The starting design was a nanobody set against a helical face of a DUF1311 domain-containing protein from Gammaproteobacteria. All structures and binding outcomes described here were computed rather than measured.

Target sequence: MAASASEYDRLYGACVDKHGPINNAVVEACSGEVSDRAKAEITRQYKAIHARLSEANADDAAKFEASQQAWLKYRNAHCELAGSYIGSPMYGYCPMQLNAERALQLRELNGE

Starting nanobody: QLQLVESGGGLVQPGGSLRLSCEASGFTFSRYTMYWYRQAPGKQRELVAFITSGGTTDYADSVKGRFTISRDNAKNTVYLQMNSLRPEDTAIYYCAKDEDDIGPHPIYWGKGTPVTVSS

Folding the sequences together gives this model.
């Protein structure tokens, strides 16, 4: 768990370090890059877990799909507020953080 | 409105190649993960490949090393280069996207483009 959380944190840190002094453009670019990798992992993990659950227990597959839909609603609403009330870099940074967390949650649920 | 239009399918011999295209309109294409699915006769739709907005790709094991997904955001187009085609690749190929930038499953689908791999 902790090592996986630091994987995405390390990717973000490495991206920022490569660009020199941090500013809003660097935050946006590096948030996008890390978010893209996290979204790919979410997609892979979700499909693997959903397929396994569909074979084993249809009620659990439905619960899992509902959990993902609820998470997406939460991510979108929360990060819109973060961008509006904390600052515009959060429009990218907030989804990156939540996508990375979700990728790791699904990794664990998939037994990795 | 939102449209996904596949093209490039056809009849090809085993070992041959095809390049499928999917032209998208009605949404900000560059922000979305794009998918290729296929459905063989008598089977369920299966994921073939996806490509994220930033270009990260993944493939079904059955096509890995033979198929390549790519995108051209300037043309709102996603491609599937299919090499070393086998009879088992015979299917209708569909372009798809989720409701959001990611999602549990695609909800927008093209009409499909048929691919037949036969001697």
């Amino acid at each position: 768990m902790a090592a996986s959380a630091s994987e995405y944190d390390r990717l973000y840190g490495a991206c920022v370090d490569k660009h020199g002094p941090i500013n809003n453009a660097v935050v946006e670019a590096c948030s996008g890059e890390v978010s893209d990798r996290a979204k790919a992992e979410i997609t892979r993990q979700y499909k693997a877990i959903h397929a396994r659950l569909s074979e084993a227990n249809a009620d659990d597959a439905a619960k899992f799909e509902a959990s993902q839909q609820a998470w997406l609603k939460y991510r979108n609403a929360h990060c819109e507020l973060a961008g509006s009330y904390i600052g515009s870099p959060m429009y990218g940074y907030c989804p990156m953080q939540l996508n990375a967390e979700r990728a790791l949650q699904l990794r664990e649920l998939n037994g990795e | 409105q939102l449209q996904l239009v596949e093209s490039g399918g056809g009849l090809v011999q085993p070992g041959g190649s095809l390049r499928l295209s999917c032209e998208a309109s009605g949404f900000t294409f560059s922000r979305y993960t794009m998918y290729w699915y296929r459905q063989a006769p008598g089977k369920q739709r299966e994921l073939v490949a996806f490509i994220t907005s930033g270009g990260t790709t993944d493939y079904a094991d059955s096509v890995k090393g033979r198929f390549t997904i790519s995108r051209d955001n300037a043309k709102n187009t996603v491609y599937l280069q299919m090499n070393s085609l086998r009879p088992e690749d015979t299917a209708i190929y569909y372009c798809a996207k989720d409701e959001d930038d990611i999602g549990p499953h695609p909800i927008y689908w093209g009409k499909g483009t048929p691919v037949t791999v036969s001697s």

Residues are numbered sequentially along each chain, not by an antibody scheme. In the binder's CDR2, F50 lay across target A40, T43 and R44, while T52, T56 and the G54 backbone hydrogen-bonded to target D36. Framework residues Y37 and L47 met target K47. In CDR3, D101 formed salt bridges with target K39 and R75, and I102 and P104 supplied nonpolar contact. Each round made swaps in the reference, the best design up to that point.

## Round 1: T56K and D100N

Binder T56 hydrogen-bonded to target D36 and rested against A40, while binder D100 hydrogen-bonded to target N76. The binder bearing T56K and D100N was predicted to engage the target far less tightly than the reference. It could not be placed reliably. Disturbed hydrogen bonds may have contributed, but neither swap could be singled out.

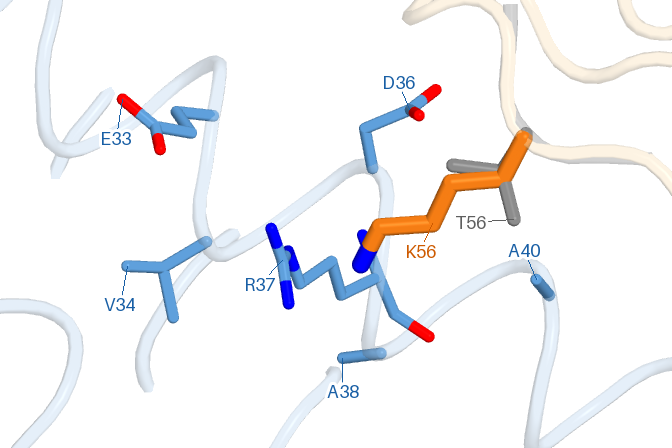
T56K laid onto the earlier pose near target D36, R37 and A40, with the old side chain gray, the new one orange and target residues blue. Each close-up shows one of several predicted models, with close polar atoms joined by dashes; the discussion ignores those that don't recur across predictions.

## Round 2: F50N and G55S

Binder F50 covered target A40, T43 and R44, whereas binder G55 only grazed target D36. F50N with G55S greatly weakened predicted binding. No dependable pose emerged, plausibly because a small, polar asparagine could not replace a broad aromatic face.

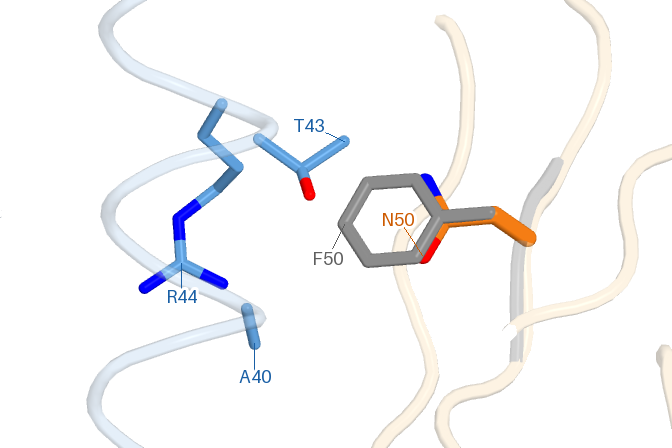
F50N laid onto the earlier pose beside target A40, T43 and R44.

## Round 3: S53G, T56I and H105E

Binder S53 brushed target D36 and K39, and binder T56 and H105 hydrogen-bonded to target D36 and E65, respectively. The model said S53G, T56I and H105E strengthened the interface, and this variant became the reference.

G53 stayed marginal, while I56 lay against target D36, R37 and A40. That wider contact may have outweighed two apparent costs: E105 sat near the like-charged target E65, and binder D58 lost its salt bridge to target R44.

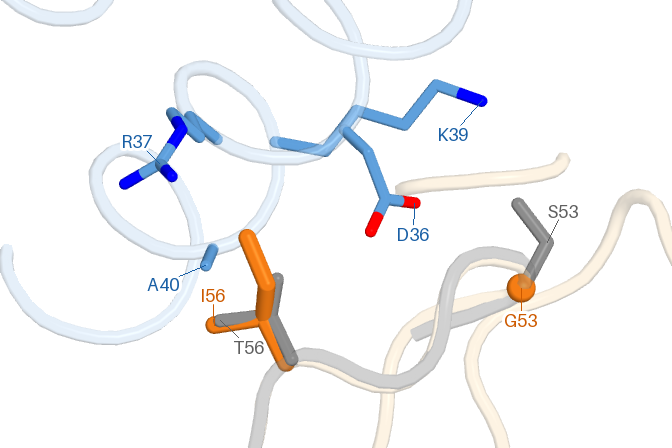
T56I and S53G beside target D36, R37, K39 and A40.

## Round 4: E99N and P104F

Binder E99 had no lasting contact, but P104 rested against target Y46 and Q68 and made a backbone hydrogen bond to target K47. With E99N and P104F, modelled engagement was far weaker than in the reference. F104 kept only Q68, binder Y35 left target T43, and binder T52 lost its bond to target D36, suggesting a shift beyond the altered loop.

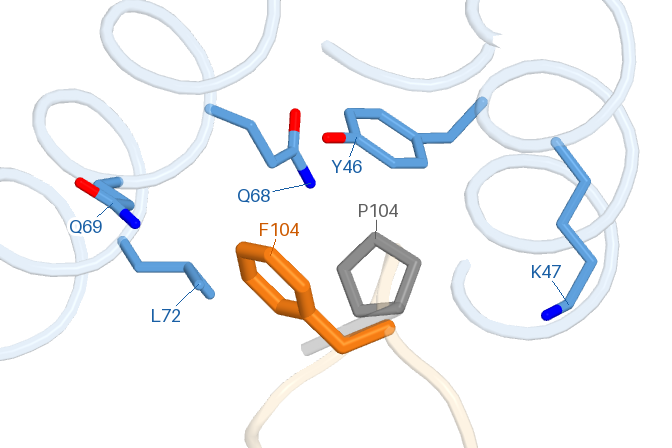
P104F among target Y46, K47, Q68, Q69 and L72.

## Round 5: F50L and G55H

Binder F50 still spanned target A40, T43 and R44, with binder G55 at the fringe of target D36. F50L and G55H sharply reduced predicted binding. The pose became uncertain. Leucine is nonpolar but lacks a flat ring, so shape may have mattered, as may the backbone freedom of the lost glycine.

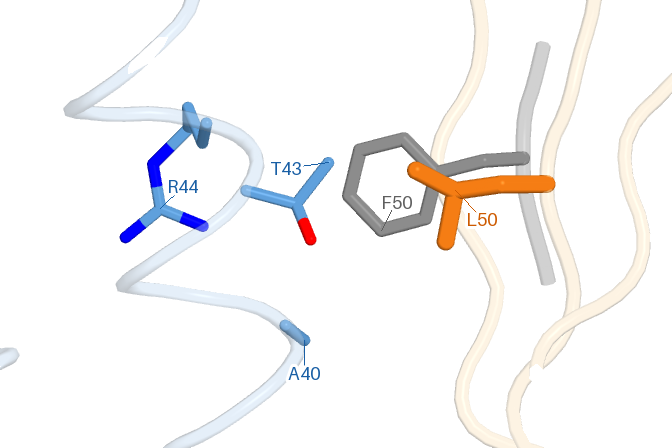
F50L beside target A40, T43 and R44.

## Round 6: G53S and P104I

Binder G53 skimmed target D36, and binder P104 met target Y46, K47 and Q68. In the model, G53S and P104I weakened the interface. Yet S53 hydrogen-bonded to D36, I104 kept proline's contacts and added target Q69 and L72, and binder D58 regained its salt bridge. These contacts did not explain the decline.

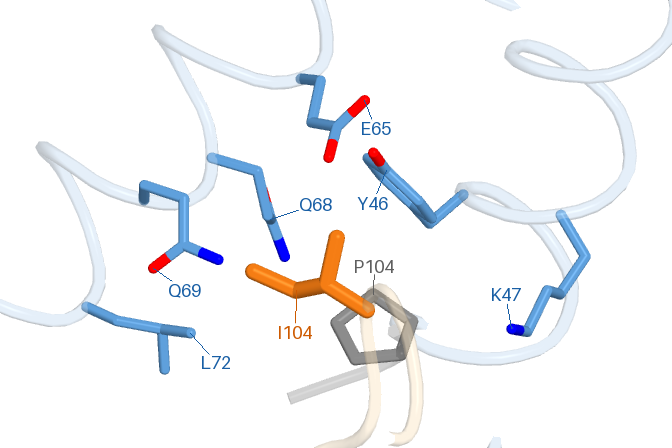
P104I near target Y46, K47, Q68, Q69 and L72.

## Round 7: P104V and E105T

Binder P104 sat against target Y46 and Q68, with binder E105 close to target E65. The binder carrying P104V and E105T was expected to hold less tightly than the reference. V104 retained target Q68 and the backbone bond to K47 but lost Y46, which T105 only brushed. That loss perhaps outweighed new contacts from binder D100 to target L72 and R75.

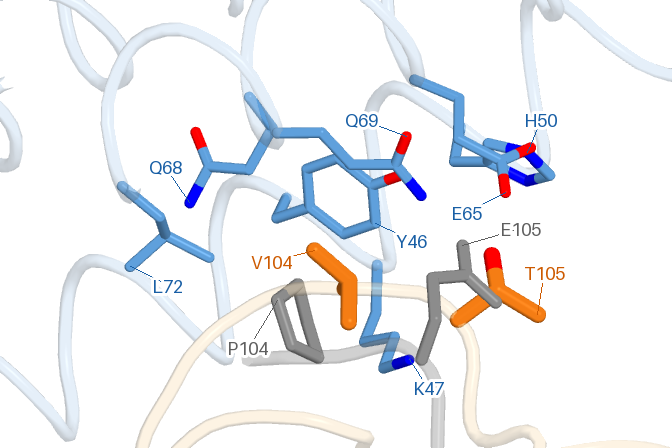
P104V and E105T near target Y46, K47, E65 and Q68.

## Round 8: G55R and D100V

Binder G55 lightly touched target D36, and binder D100 hydrogen-bonded to target N76. G55R with D100V severely weakened computed binding. R55 found no stable partner, and V100 traded the hydrogen bond for contact with target L72. Losing either glycine's flexibility or aspartate's polar group could have been responsible.

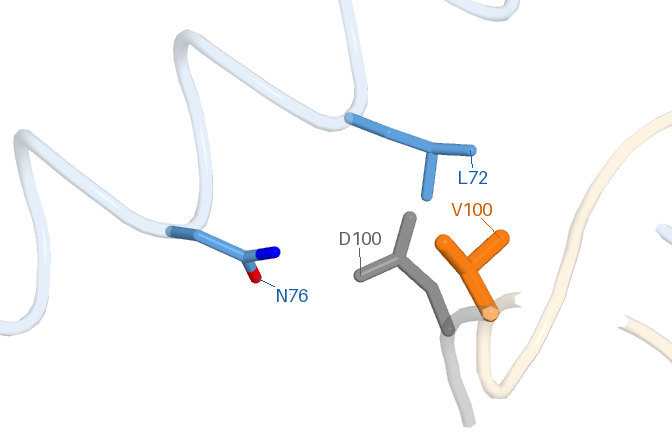
D100V beside target L72 and N76.

## Round 9: R31S and P104F

Binder R31, in CDR1, grazed target K39, while binder P104 contacted target Y46, K47 and Q68. The model said R31S and P104F left the interface about as strong, and the reference was kept. S31 remained peripheral, and F104 preserved proline's contacts while reaching target Q69 and L72. Phenylalanine thus seemed tolerable here, suggesting that the drop in round 4 involved E99N or the pairing.

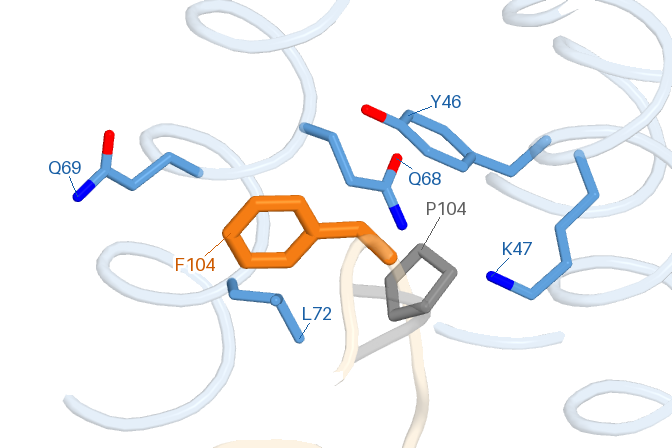
P104F beside target Y46, K47, Q68, Q69 and L72.

## Round 10: F50Y and I102R

Binder F50 covered target A40, T43 and R44, and binder I102 nestled among target K39, I42, W71 and L72. The binder bearing F50Y and I102R was predicted to engage far less tightly than the reference. No trustworthy placement resulted. Arginine probably suited this greasy patch, bordered by positive charges, poorly, though tyrosine's added hydroxyl could also have interfered.

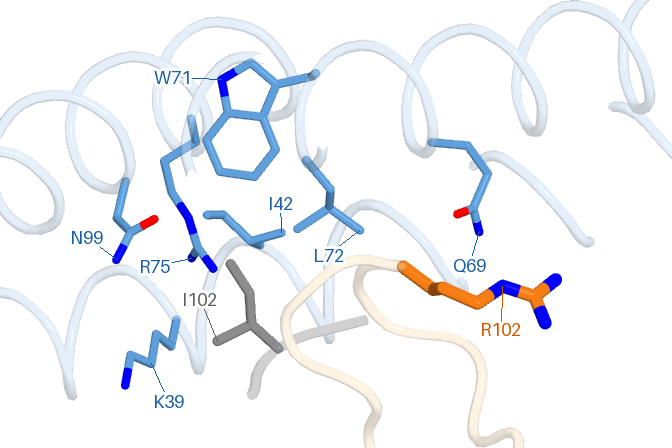
I102R laid onto the earlier pose among target K39, I42, W71, L72 and R75.

## Round 11: E99K and I107T

Neither E99 nor I107, both in the binder's CDR3, touched the target consistently. E99K with I107T improved predicted binding, and both were carried forward. The new side chains also lacked stable partners, although binder P104 gained target Q69. An effect on loop shape or overall charge was possible, but direct contacts offered no explanation.

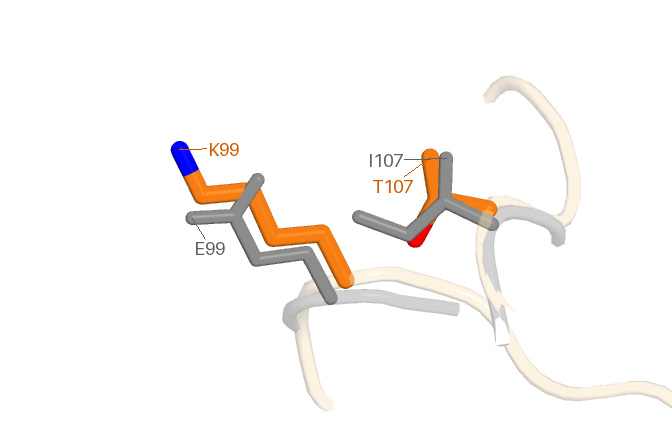
E99K and I107T, with no target residue close enough to be drawn.

## Round 12: G103L and P104G

Binder G103 brushed target L72, and binder P104 now lay against target Y46, Q68 and Q69, its backbone bonded to K47. According to the model, G103L and P104G weakened the interface. Both new residues made only glancing contact. Removing the proline ring likely cost both surface fit and loop rigidity, which the neighbouring leucine did not restore.

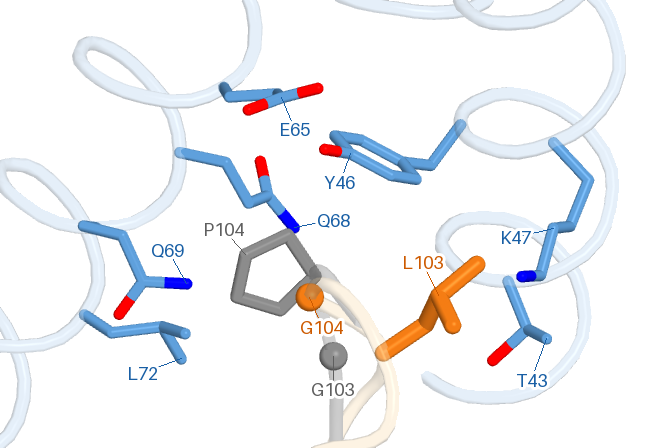
P104G and G103L near target Y46, K47, Q68, Q69 and L72.

## Round 13: P104F and E105D

In this reference, binder E105 formed a salt bridge with target K47, next to P104's seat on target Y46, Q68 and Q69. With P104F and E105D, the binder was predicted to engage less tightly. F104 exchanged Q69 for target L72 and lost the backbone bond to K47, D105 had no regular partner, and binder Y35 left target T43. The shorter aspartate may have been unable to reach K47.

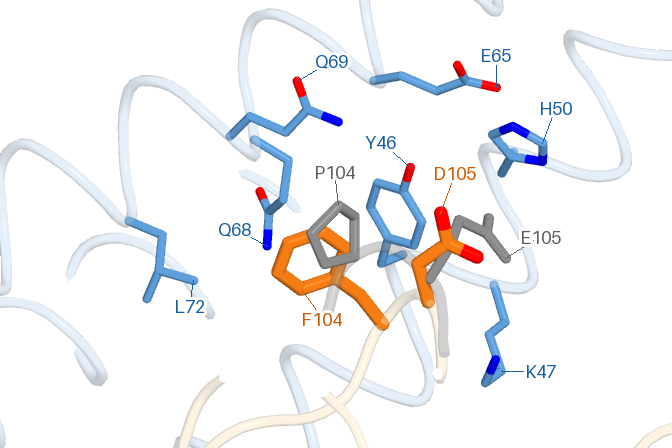
P104F and E105D near target Y46, K47, Q68 and L72.

## Round 14: R31S, P104F and E105D

Binder R31 skimmed target K39, while binder P104 and E105 held the patch around target Y46 and K47. Together, R31S, P104F and E105D weakened predicted binding. F104 and D105 behaved as in round 13, and S31 stayed marginal, so adding R31S did not rescue the pair.

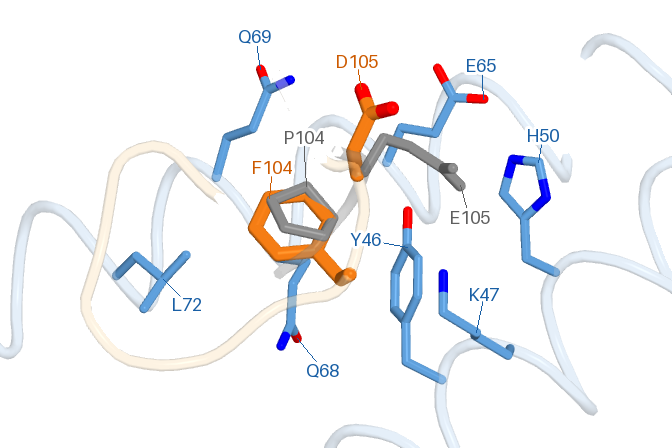
P104F and E105D beside target Y46, K47, E65 and Q68.

## Round 15: F50D and G53Y

Binder F50 lay over target A40, T43 and R44, and binder G53 just reached target D36. The model said F50D and G53Y greatly weakened the interface. The variant had no reliable pose. Aspartate presumably sacrificed nonpolar contact despite the nearby R44, and tyrosine may have crowded the CDR2 turn.

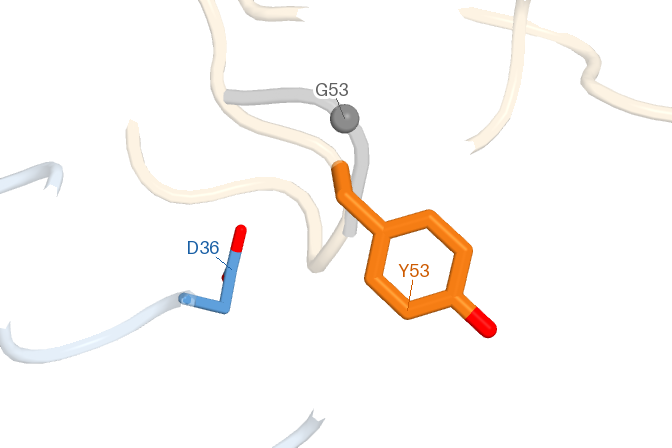
G53Y beside target D36.

## Round 16: T33I and E105S

Binder T33, in CDR1, had no persistent contact, while binder E105 paired with target K47. The binder bearing T33I and E105S was predicted to engage more tightly, and it became the reference.

I33 leaned on target K39, S105 grazed target E65, and binder Y35 gained target K47. The new nonpolar contact may have outweighed losing the salt bridge, I102's contact with target W71 and P104's backbone bond to K47.

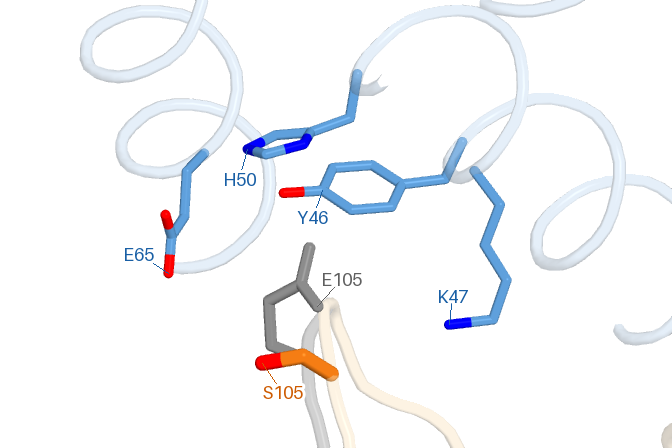
E105S near target Y46, K47, H50 and E65.

## The resulting design

The best design came from round 16 and carried T33I, S53G, T56I, E99K, H105S and I107T relative to the start. Its predicted binding was far better than the starting design's, and its interface was modelled with confidence.

Final nanobody: QLQLVESGGGLVQPGGSLRLSCEASGFTFSRYIMYWYRQAPGKQRELVAFITGGGITDYADSVKGRFTISRDNAKNTVYLQMNSLRPEDTAIYYCAKDKDDIGPSPTYWGKGTPVTVSS

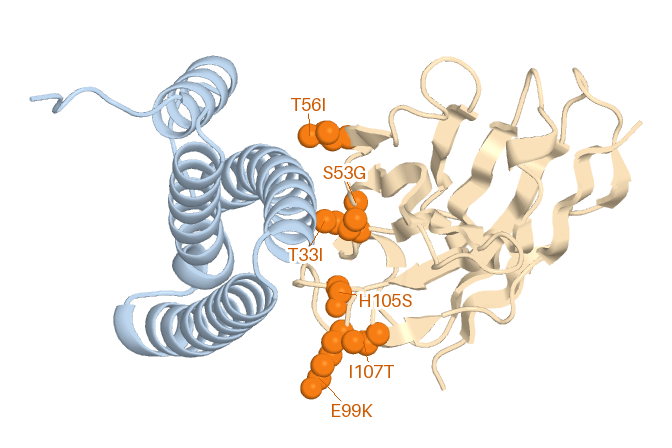
The whole final complex, with the target pale blue, the binder pale orange and side chains that differ from the start as orange spheres.

## What the target favored

The predictions favored nonpolar binder side chains fitted against the target's helices: phenylalanine at 50 over A40, T43 and R44, isoleucine at 56 along D36, R37 and A40, isoleucines at 33 and 102 beside K39, and proline at 104 against Y46, Q68 and Q69. Polar anchors, never themselves varied, surrounded these: binder T52 and G54 at target D36, binder Y37 at target K47, and binder D101 between target K39 and R75. Binder position 105 accepted a small serine and needed no salt bridge.

Because swaps always came in groups, the cautions remained inferences. The predictions disfavored every variant that replaced binder F50, G55 or D100, or put arginine at 102 or aspartate at 105. No variant that replaced P104 improved on its reference, even when a larger side chain touched more of the target.